Designing a minibinder against an SRPBCC family protein

Our target is an SRPBCC family protein from Intrasporangiaceae, with this sequence: MKPTLEEQIEIAATPERVWSILADPAAMVRHSPMVMAAYVRSRPVGLGTRAYNLNRKGLLVWPMRTKVIEYDEPRRYAFVAKDNKSVWSFTLEPIEIGTRVTQRRETPTGVSEMSAKFGTLFPGGHDGLEVDLNTGMRSTLESIKREAEGRAA

We start from this 89-residue minibinder: EEEEFDDDDEEIFFFLLKRFVRAFRRFMEDARKNPGGDDDGTVEELEAAFRFFLDSLREMAEQDFPGFREIMRALEEKMIEQFEEFLRQ

Folding the sequences together gives this model.
Amino acid sequence: MKPTLEEQIEIAATPERVWSILADPAAMVRHSPMVMAAYVRSRPVGLGTRAYNLNRKGLLVWPMRTKVIEYDEPRRYAFVAKDNKSVWSFTLEPIEIGTRVTQRRETPTGVSEMSAKFGTLFPGGHDGLEVDLNTGMRSTLESIKREAEGRAA
Amino acid sequence: EEEEFDDDDEEIFFFLLKRFVRAFRRFMEDARKNPGGDDDGTVEELEAAFRFFLDSLREMAEQDFPGFREIMRALEEKMIEQFEEFLRQ
Repeated sequence: MKPTLEEQIEIAATPERVWSILADPAAMVRHSPMVMAAYVRSRPVGLGTRAYNLNRKGLLVWPMRTKVIEYDEPRRYAFVAKDNKSVWSFTLEPIEIGTRVTQRRETPTGVSEMSAKFGTLFPGGHDGLEVDLNTGMRSTLESIKREAEGRAA
Repeated sequence: EEEEFDDDDEEIFFFLLKRFVRAFRRFMEDARKNPGGDDDGTVEELEAAFRFFLDSLREMAEQDFPGFREIMRALEEKMIEQFEEFLRQ
């Protein structure tokens, strides 16, 4: 499995608008196909904020513990998933038509025990899991785009 | 100063537990409707997914919610009984 997964999208909305939609662990419940529930331990959200997700994919359900490690409004939001050491991030760049959002998932220590178990349960092993994660990341970005562009105030 | 246990930990634990139990019930329902047809492969996949489910919950509870260890142990026992009964049907 590759240590870095990345998806990118351009959204016709300001970085501030996009930030208000995505820079909260709880926002992934409505945007990510994998996140079925989230509990944020403290508010307002910022550097060091901890949260718990309950994730689902097919027959698999698992909790994920996260901690915000970068919170540079409105440009950069990142958190680490404690259980598998993955770092998830959103980078927002202003562009002529609005905002370019790049979502990345980095696994600096390679395949974790949890990721290895996932590979044995998915068709295609670790490669199949990577494709599924990329598809979920794309879906997340498209959901954020729909919200940012659709519900204008 | 960090604390071992507080009201937020209890709220978070039961928030997750309730949703875990709901997800387990759904897992059993989905497995019954869509068994896959392949006896050995399907059973192994179900058992692996169930074990992954339990291991993930146990690890989280041990690391973040040690005060609820007895509740987790009792839940795990119940879930194993239910899963084993499901496999016999």

Every structure here is computed rather than measured, as is every verdict on whether a change helps, harms or preserves binding.

Our first step gives us a binder carrying L to I at position 16, which is predicted to fall far short of the starting design, our reference. L16 sits in the binder's first helix and rests against target Y52. With isoleucine, no reliable bound pose emerges. Isoleucine branches closer to the backbone, so the fit against the tyrosine may depend on shape as well as greasiness.

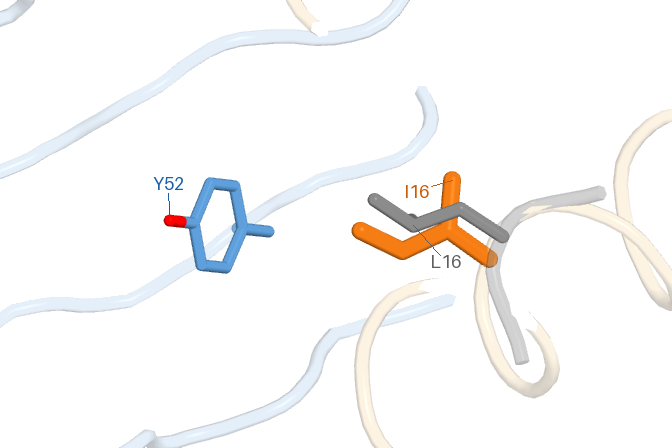
L to I at binder position 16 near target Y52, with the old side chain in gray, the new one in orange and target residues in blue. These views use one predicted model apiece and draw its polar contacts as dashes; the description keeps to bonds found in a majority of the models.

D to E at position 55, in the second helix, is predicted to weaken binding greatly. D55 has no lasting contact with the target, and the replacement keeps its charge, yet the variant cannot be placed with confidence. The contacts do not explain this result.

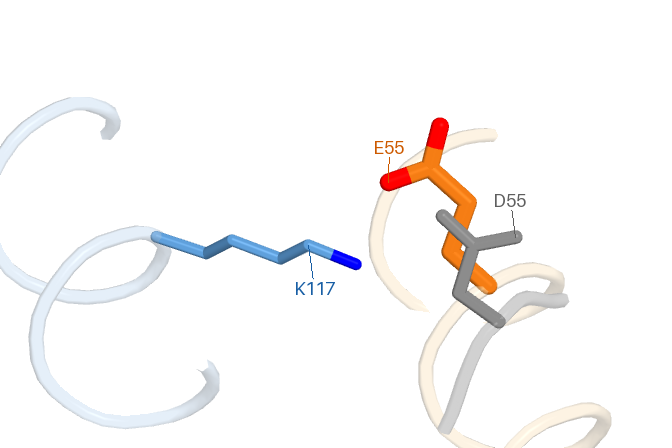
D to E at binder position 55, with target K117.

Engineered into the reference, S to M at position 56 loosens predicted binding by a wide margin. This small serine in the second helix lies against target P63. Methionine leaves the pose uncertain, perhaps because a long side chain has no room where the two proteins come so close.

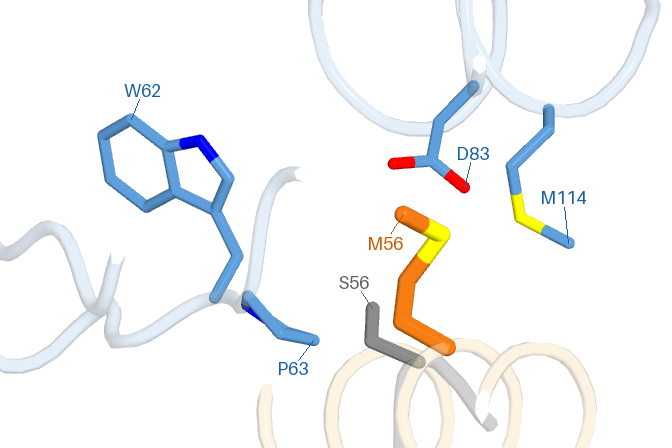
S to M at binder position 56, with target W62, P63, D83 and M114.

The bottom line on F to L at position 15 is much poorer predicted binding. From the first helix, F15 covers A37, A38 and Y39 on a target strand. The leucine variant has no dependable pose. Alanines leave a shallow surface, which a broad aromatic ring probably covers better than leucine can.

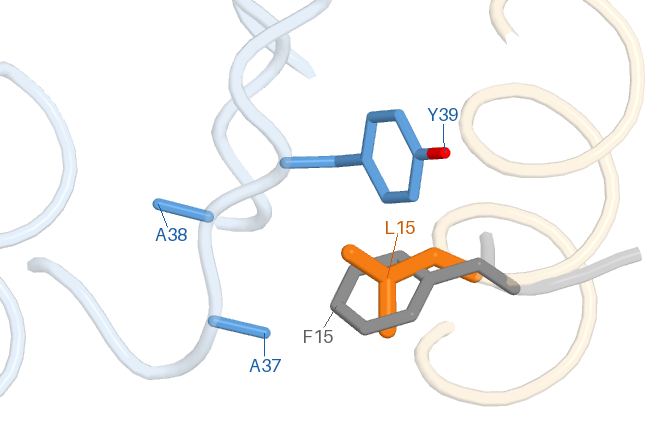
F to L at binder position 15, laid onto the reference pose, with target A37, A38 and Y39.

The variant with E to N at position 11 is expected to lose much of its affinity. E11, in the first helix, lies along target Y39 and hydrogen-bonds to it. With asparagine we get no trustworthy complex. Asparagine can still form hydrogen bonds, but it is shorter and may not reach far enough along the ring.

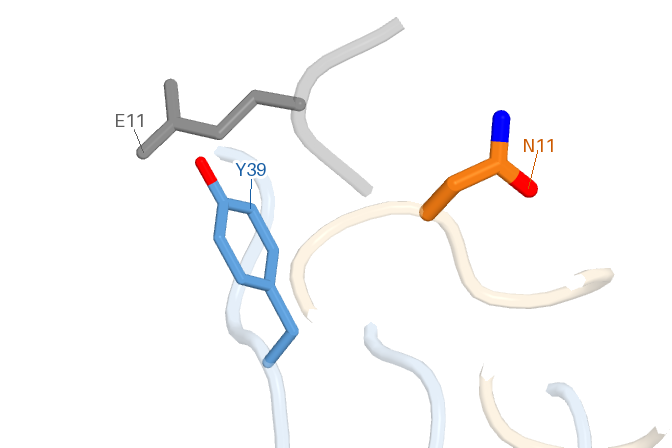
E to N at binder position 11, laid onto the reference pose, with target Y39.

Next we evaluate F to E at position 20, and this binder is modelled to bind far more weakly than the reference. F20 extends from the first helix onto target L54 and P63. Glutamate yields no convincing pose, plausibly because it brings a charge to a nonpolar patch, where giving up water is costly.

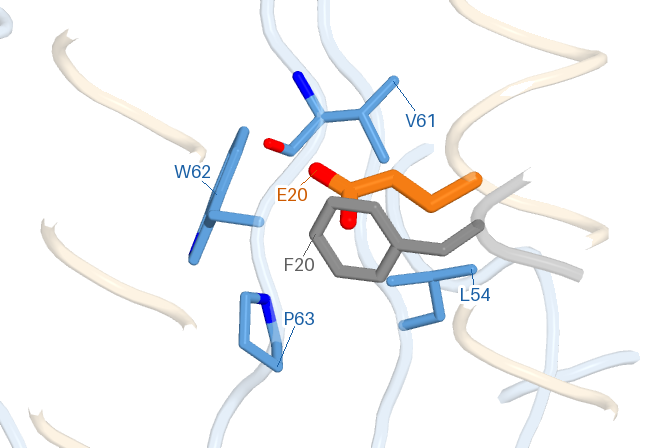
F to E at binder position 20, laid onto the reference pose, with target L54, V61, W62 and P63.

Here is a binder carrying R to K at position 19, which badly underperforms the reference in predicted binding. R19, in the first helix, only grazes target A37 and L54. Lysine keeps the positive charge, but the binding pose becomes uncertain. Such faint contacts cannot account for so large a drop.

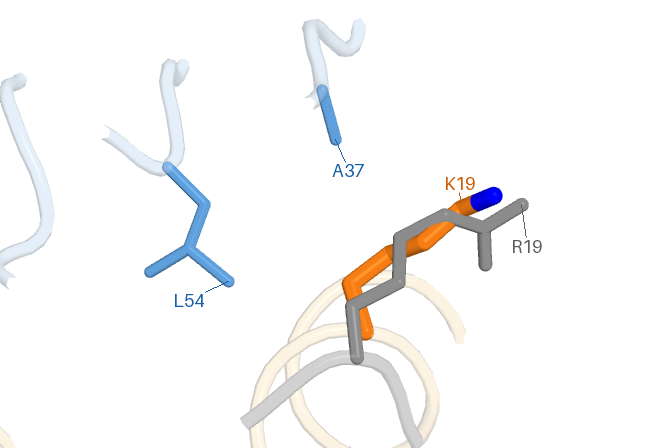
R to K at binder position 19, with target A37 and L54.

S to A at position 56 sharply weakens computed binding. We are back at the serine beside target P63, and again no clear pose results. Crowding cannot be the whole story, since alanine is smaller than serine. Both replacements remove the hydroxyl, so it may matter, although we see no hydrogen bond from it to the target.

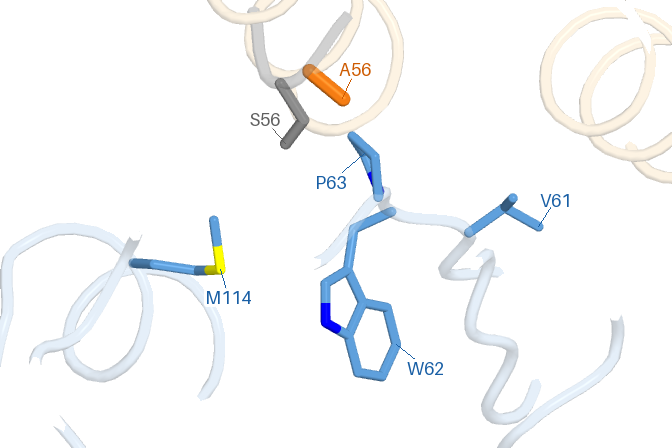
S to A at binder position 56, laid onto the reference pose, with target V61, W62, P63 and M114.

Built into the reference, E to D at position 11 is predicted to loosen binding severely. Glutamate's packing and hydrogen bond with target Y39 give way to a complex that cannot be modelled reliably. Aspartate keeps the negative charge but is short, like asparagine, which points to length as the missing property.

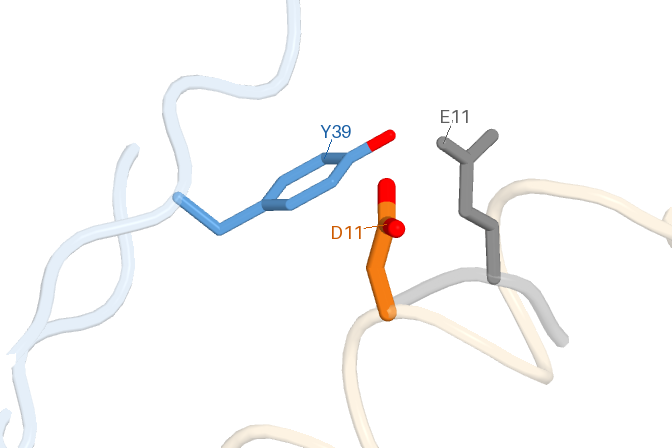
E to D at binder position 11, laid onto the reference pose, with target Y39.

For L to F at position 16, the verdict is far poorer predicted binding. Where leucine meets target Y52, phenylalanine gives no settled pose. Neither a differently branched side chain nor a larger one has served here, which suggests a closely fitted space. The starting design remains our reference.

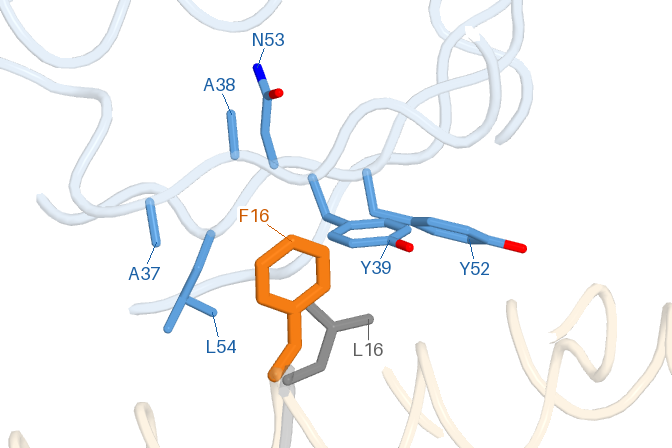
L to F at binder position 16, with target A37, A38, Y39, Y52, N53 and L54.

The variant with F to V at position 27 is predicted to gain affinity for the target. F27, farther along the first helix, leans on L59 in a target loop. Valine keeps that contact and also meets target R56, while binder F20 picks up target W62. The smaller side chain may let the helix settle closer to the loop. We carry V27 forward, and this design becomes the reference.

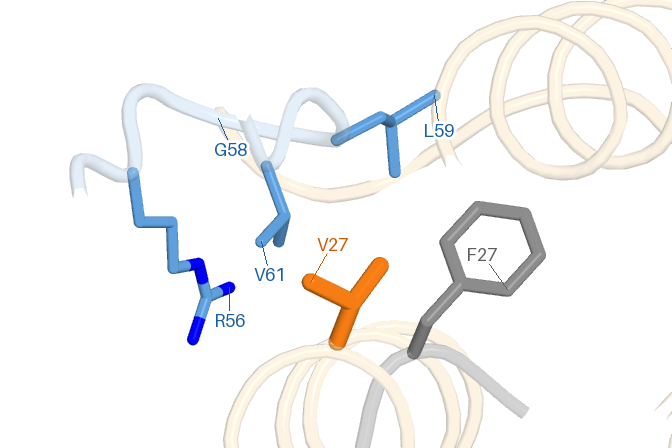
F to V at binder position 27, with target R56, G58, L59 and V61.

Now we evaluate F to N at position 53, and this binder is modelled to bind far more strongly than the reference. F53, in the second helix, simply packs against target V61. Asparagine lies against L60 and V61 and hydrogen-bonds to the backbone of L59 and V61. The likely lesson is that a stretch of greasy residues still offers polar backbone groups, which an amide can satisfy and a phenyl ring cannot.

The surroundings shift too. Binder A23 gains target M36, and binder F15 and M60 pack more firmly on target A37 and Y52, respectively. Meanwhile binder F20 lets go of target W62 and P63, and binder F52 leaves W62. The reference now carries both V27 and N53.

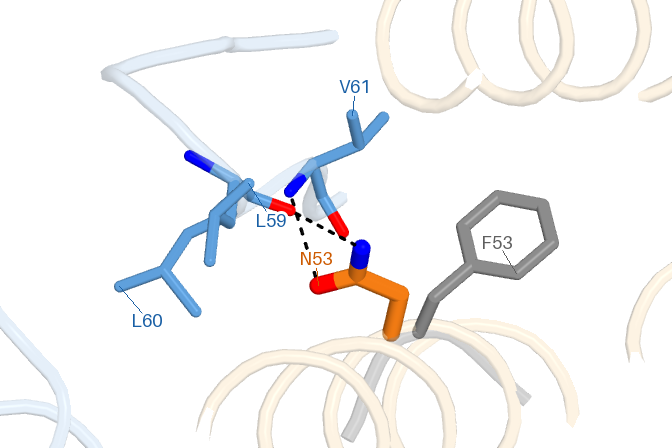
F to N at binder position 53, with target L59, L60 and V61.

This step brings a binder carrying E to R at position 45, which roughly matches the reference in predicted binding. E45, in the second helix, merely brushes target L59. Arginine packs against that leucine and hydrogen-bonds to the backbone of target L121. Perhaps the cost of ordering a long, flexible side chain offsets these additions. We keep E45.

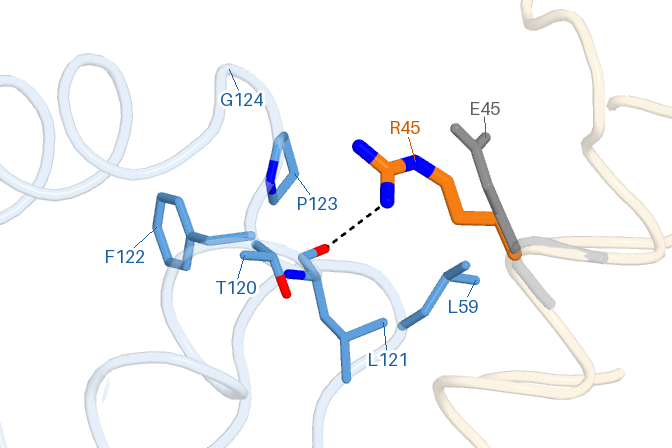
E to R at binder position 45, with target L59 and the stretch from T120 to G124.

A to Q at position 23 has little effect on predicted binding. A23, in the first helix, sits against target M36 and V61. Glutamine keeps those contacts and adds a hydrogen bond to target R56. There is evidently room for it, but the new bond may only replace one with water. The reference is unchanged.

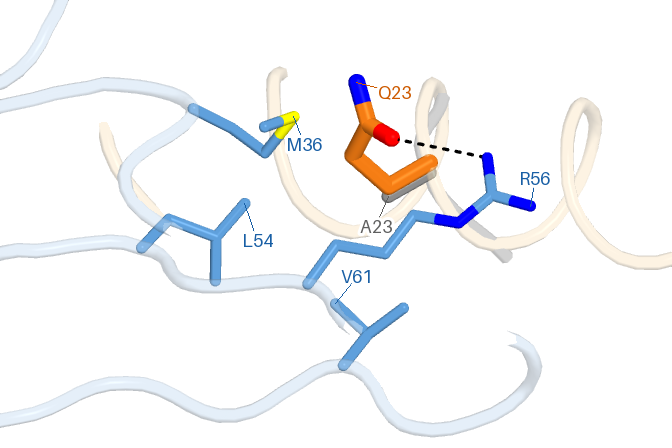
A to Q at binder position 23, with target M36, L54, R56 and V61.

Introduced into the reference, F to K at position 52 greatly loosens modelled binding. F52 reaches from the second helix to M114, K117, F118 and L121 on a helical part of the target. Lysine retains L121 and touches L60, but loses the rest. It probably cannot fill this largely nonpolar site as the ring does, and its charge may be unwelcome near K117. F52 stays.

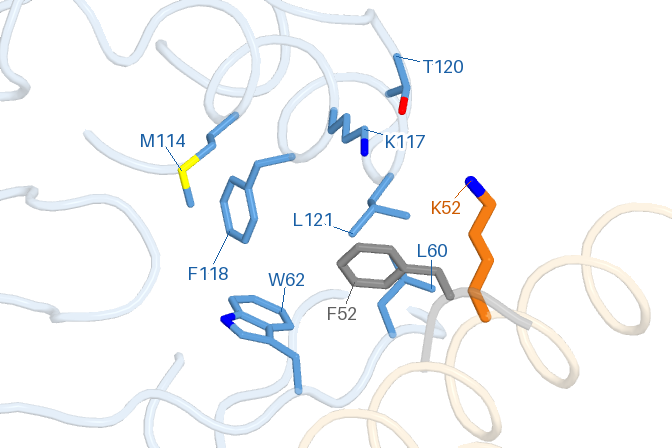
F to K at binder position 52, with target L60, W62, M114, K117, F118, T120 and L121.

The bottom line on E to K at position 11 is that predicted binding is about the same. Lysine loses the hydrogen bond to target Y39 but still lies along its ring. Set beside asparagine and aspartate, this suggests that length matters more than charge or the hydrogen bond. We should be cautious, though, because those replacements were made before V27 and N53, and the improved binder may simply be more forgiving. We keep E11.

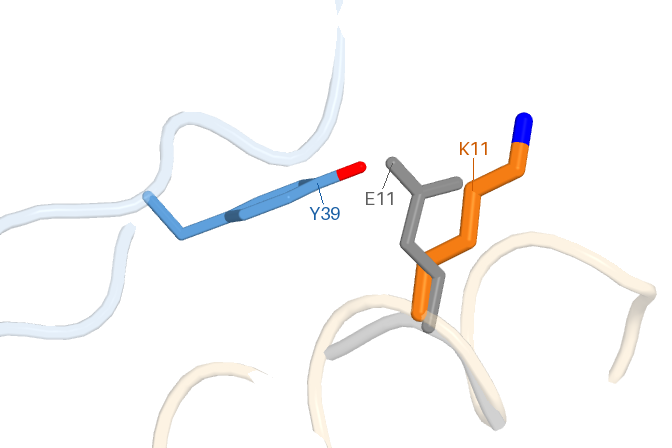
E to K at binder position 11, with target Y39.

The best design overall therefore carries F to V at position 27 and F to N at position 53. It is predicted to bind far better than the starting design, with a confidently modelled interface.

Here is its sequence: EEEEFDDDDEEIFFFLLKRFVRAFRRVMEDARKNPGGDDDGTVEELEAAFRFNLDSLREMAEQDFPGFREIMRALEEKMIEQFEEFLRQ

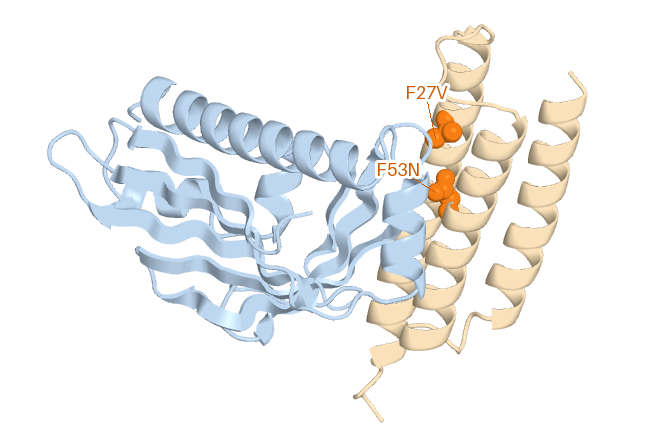
The final complex, with the target in pale blue, the binder in pale orange and the changed side chains, V27 and N53, as orange spheres.

So what does this target want from a binder? The predictions favor well-fitted nonpolar side chains over its strands: an aromatic ring at binder position 15 for target A37 to Y39, leucine at 16 for Y52, and phenylalanine at 20 for L54 and V61. They favor another ring at binder position 52, against the target's helical patch from M114 to L121. Around the target's L59 loop they prefer less bulk, with valine at binder position 27 and, above all, asparagine at 53 to pair with the target's backbone.

In the final model, binder I12, M60 and F65 also gather around target Y52. Salt bridges link binder D9, D30 and D64 to target R41, R56 and R65, respectively, although none of these binder positions was varied.

The predictions also favor a long side chain at binder position 11, while positions 23 and 45 accept larger polar residues without a clear gain. They argue against a charge at 20 or 52, a smaller side chain at 15 and a different shape at 16. Binder R19, D55 and S56 are best left alone, since even conservative replacements there fare poorly in the starting design, for reasons the contacts do not reveal.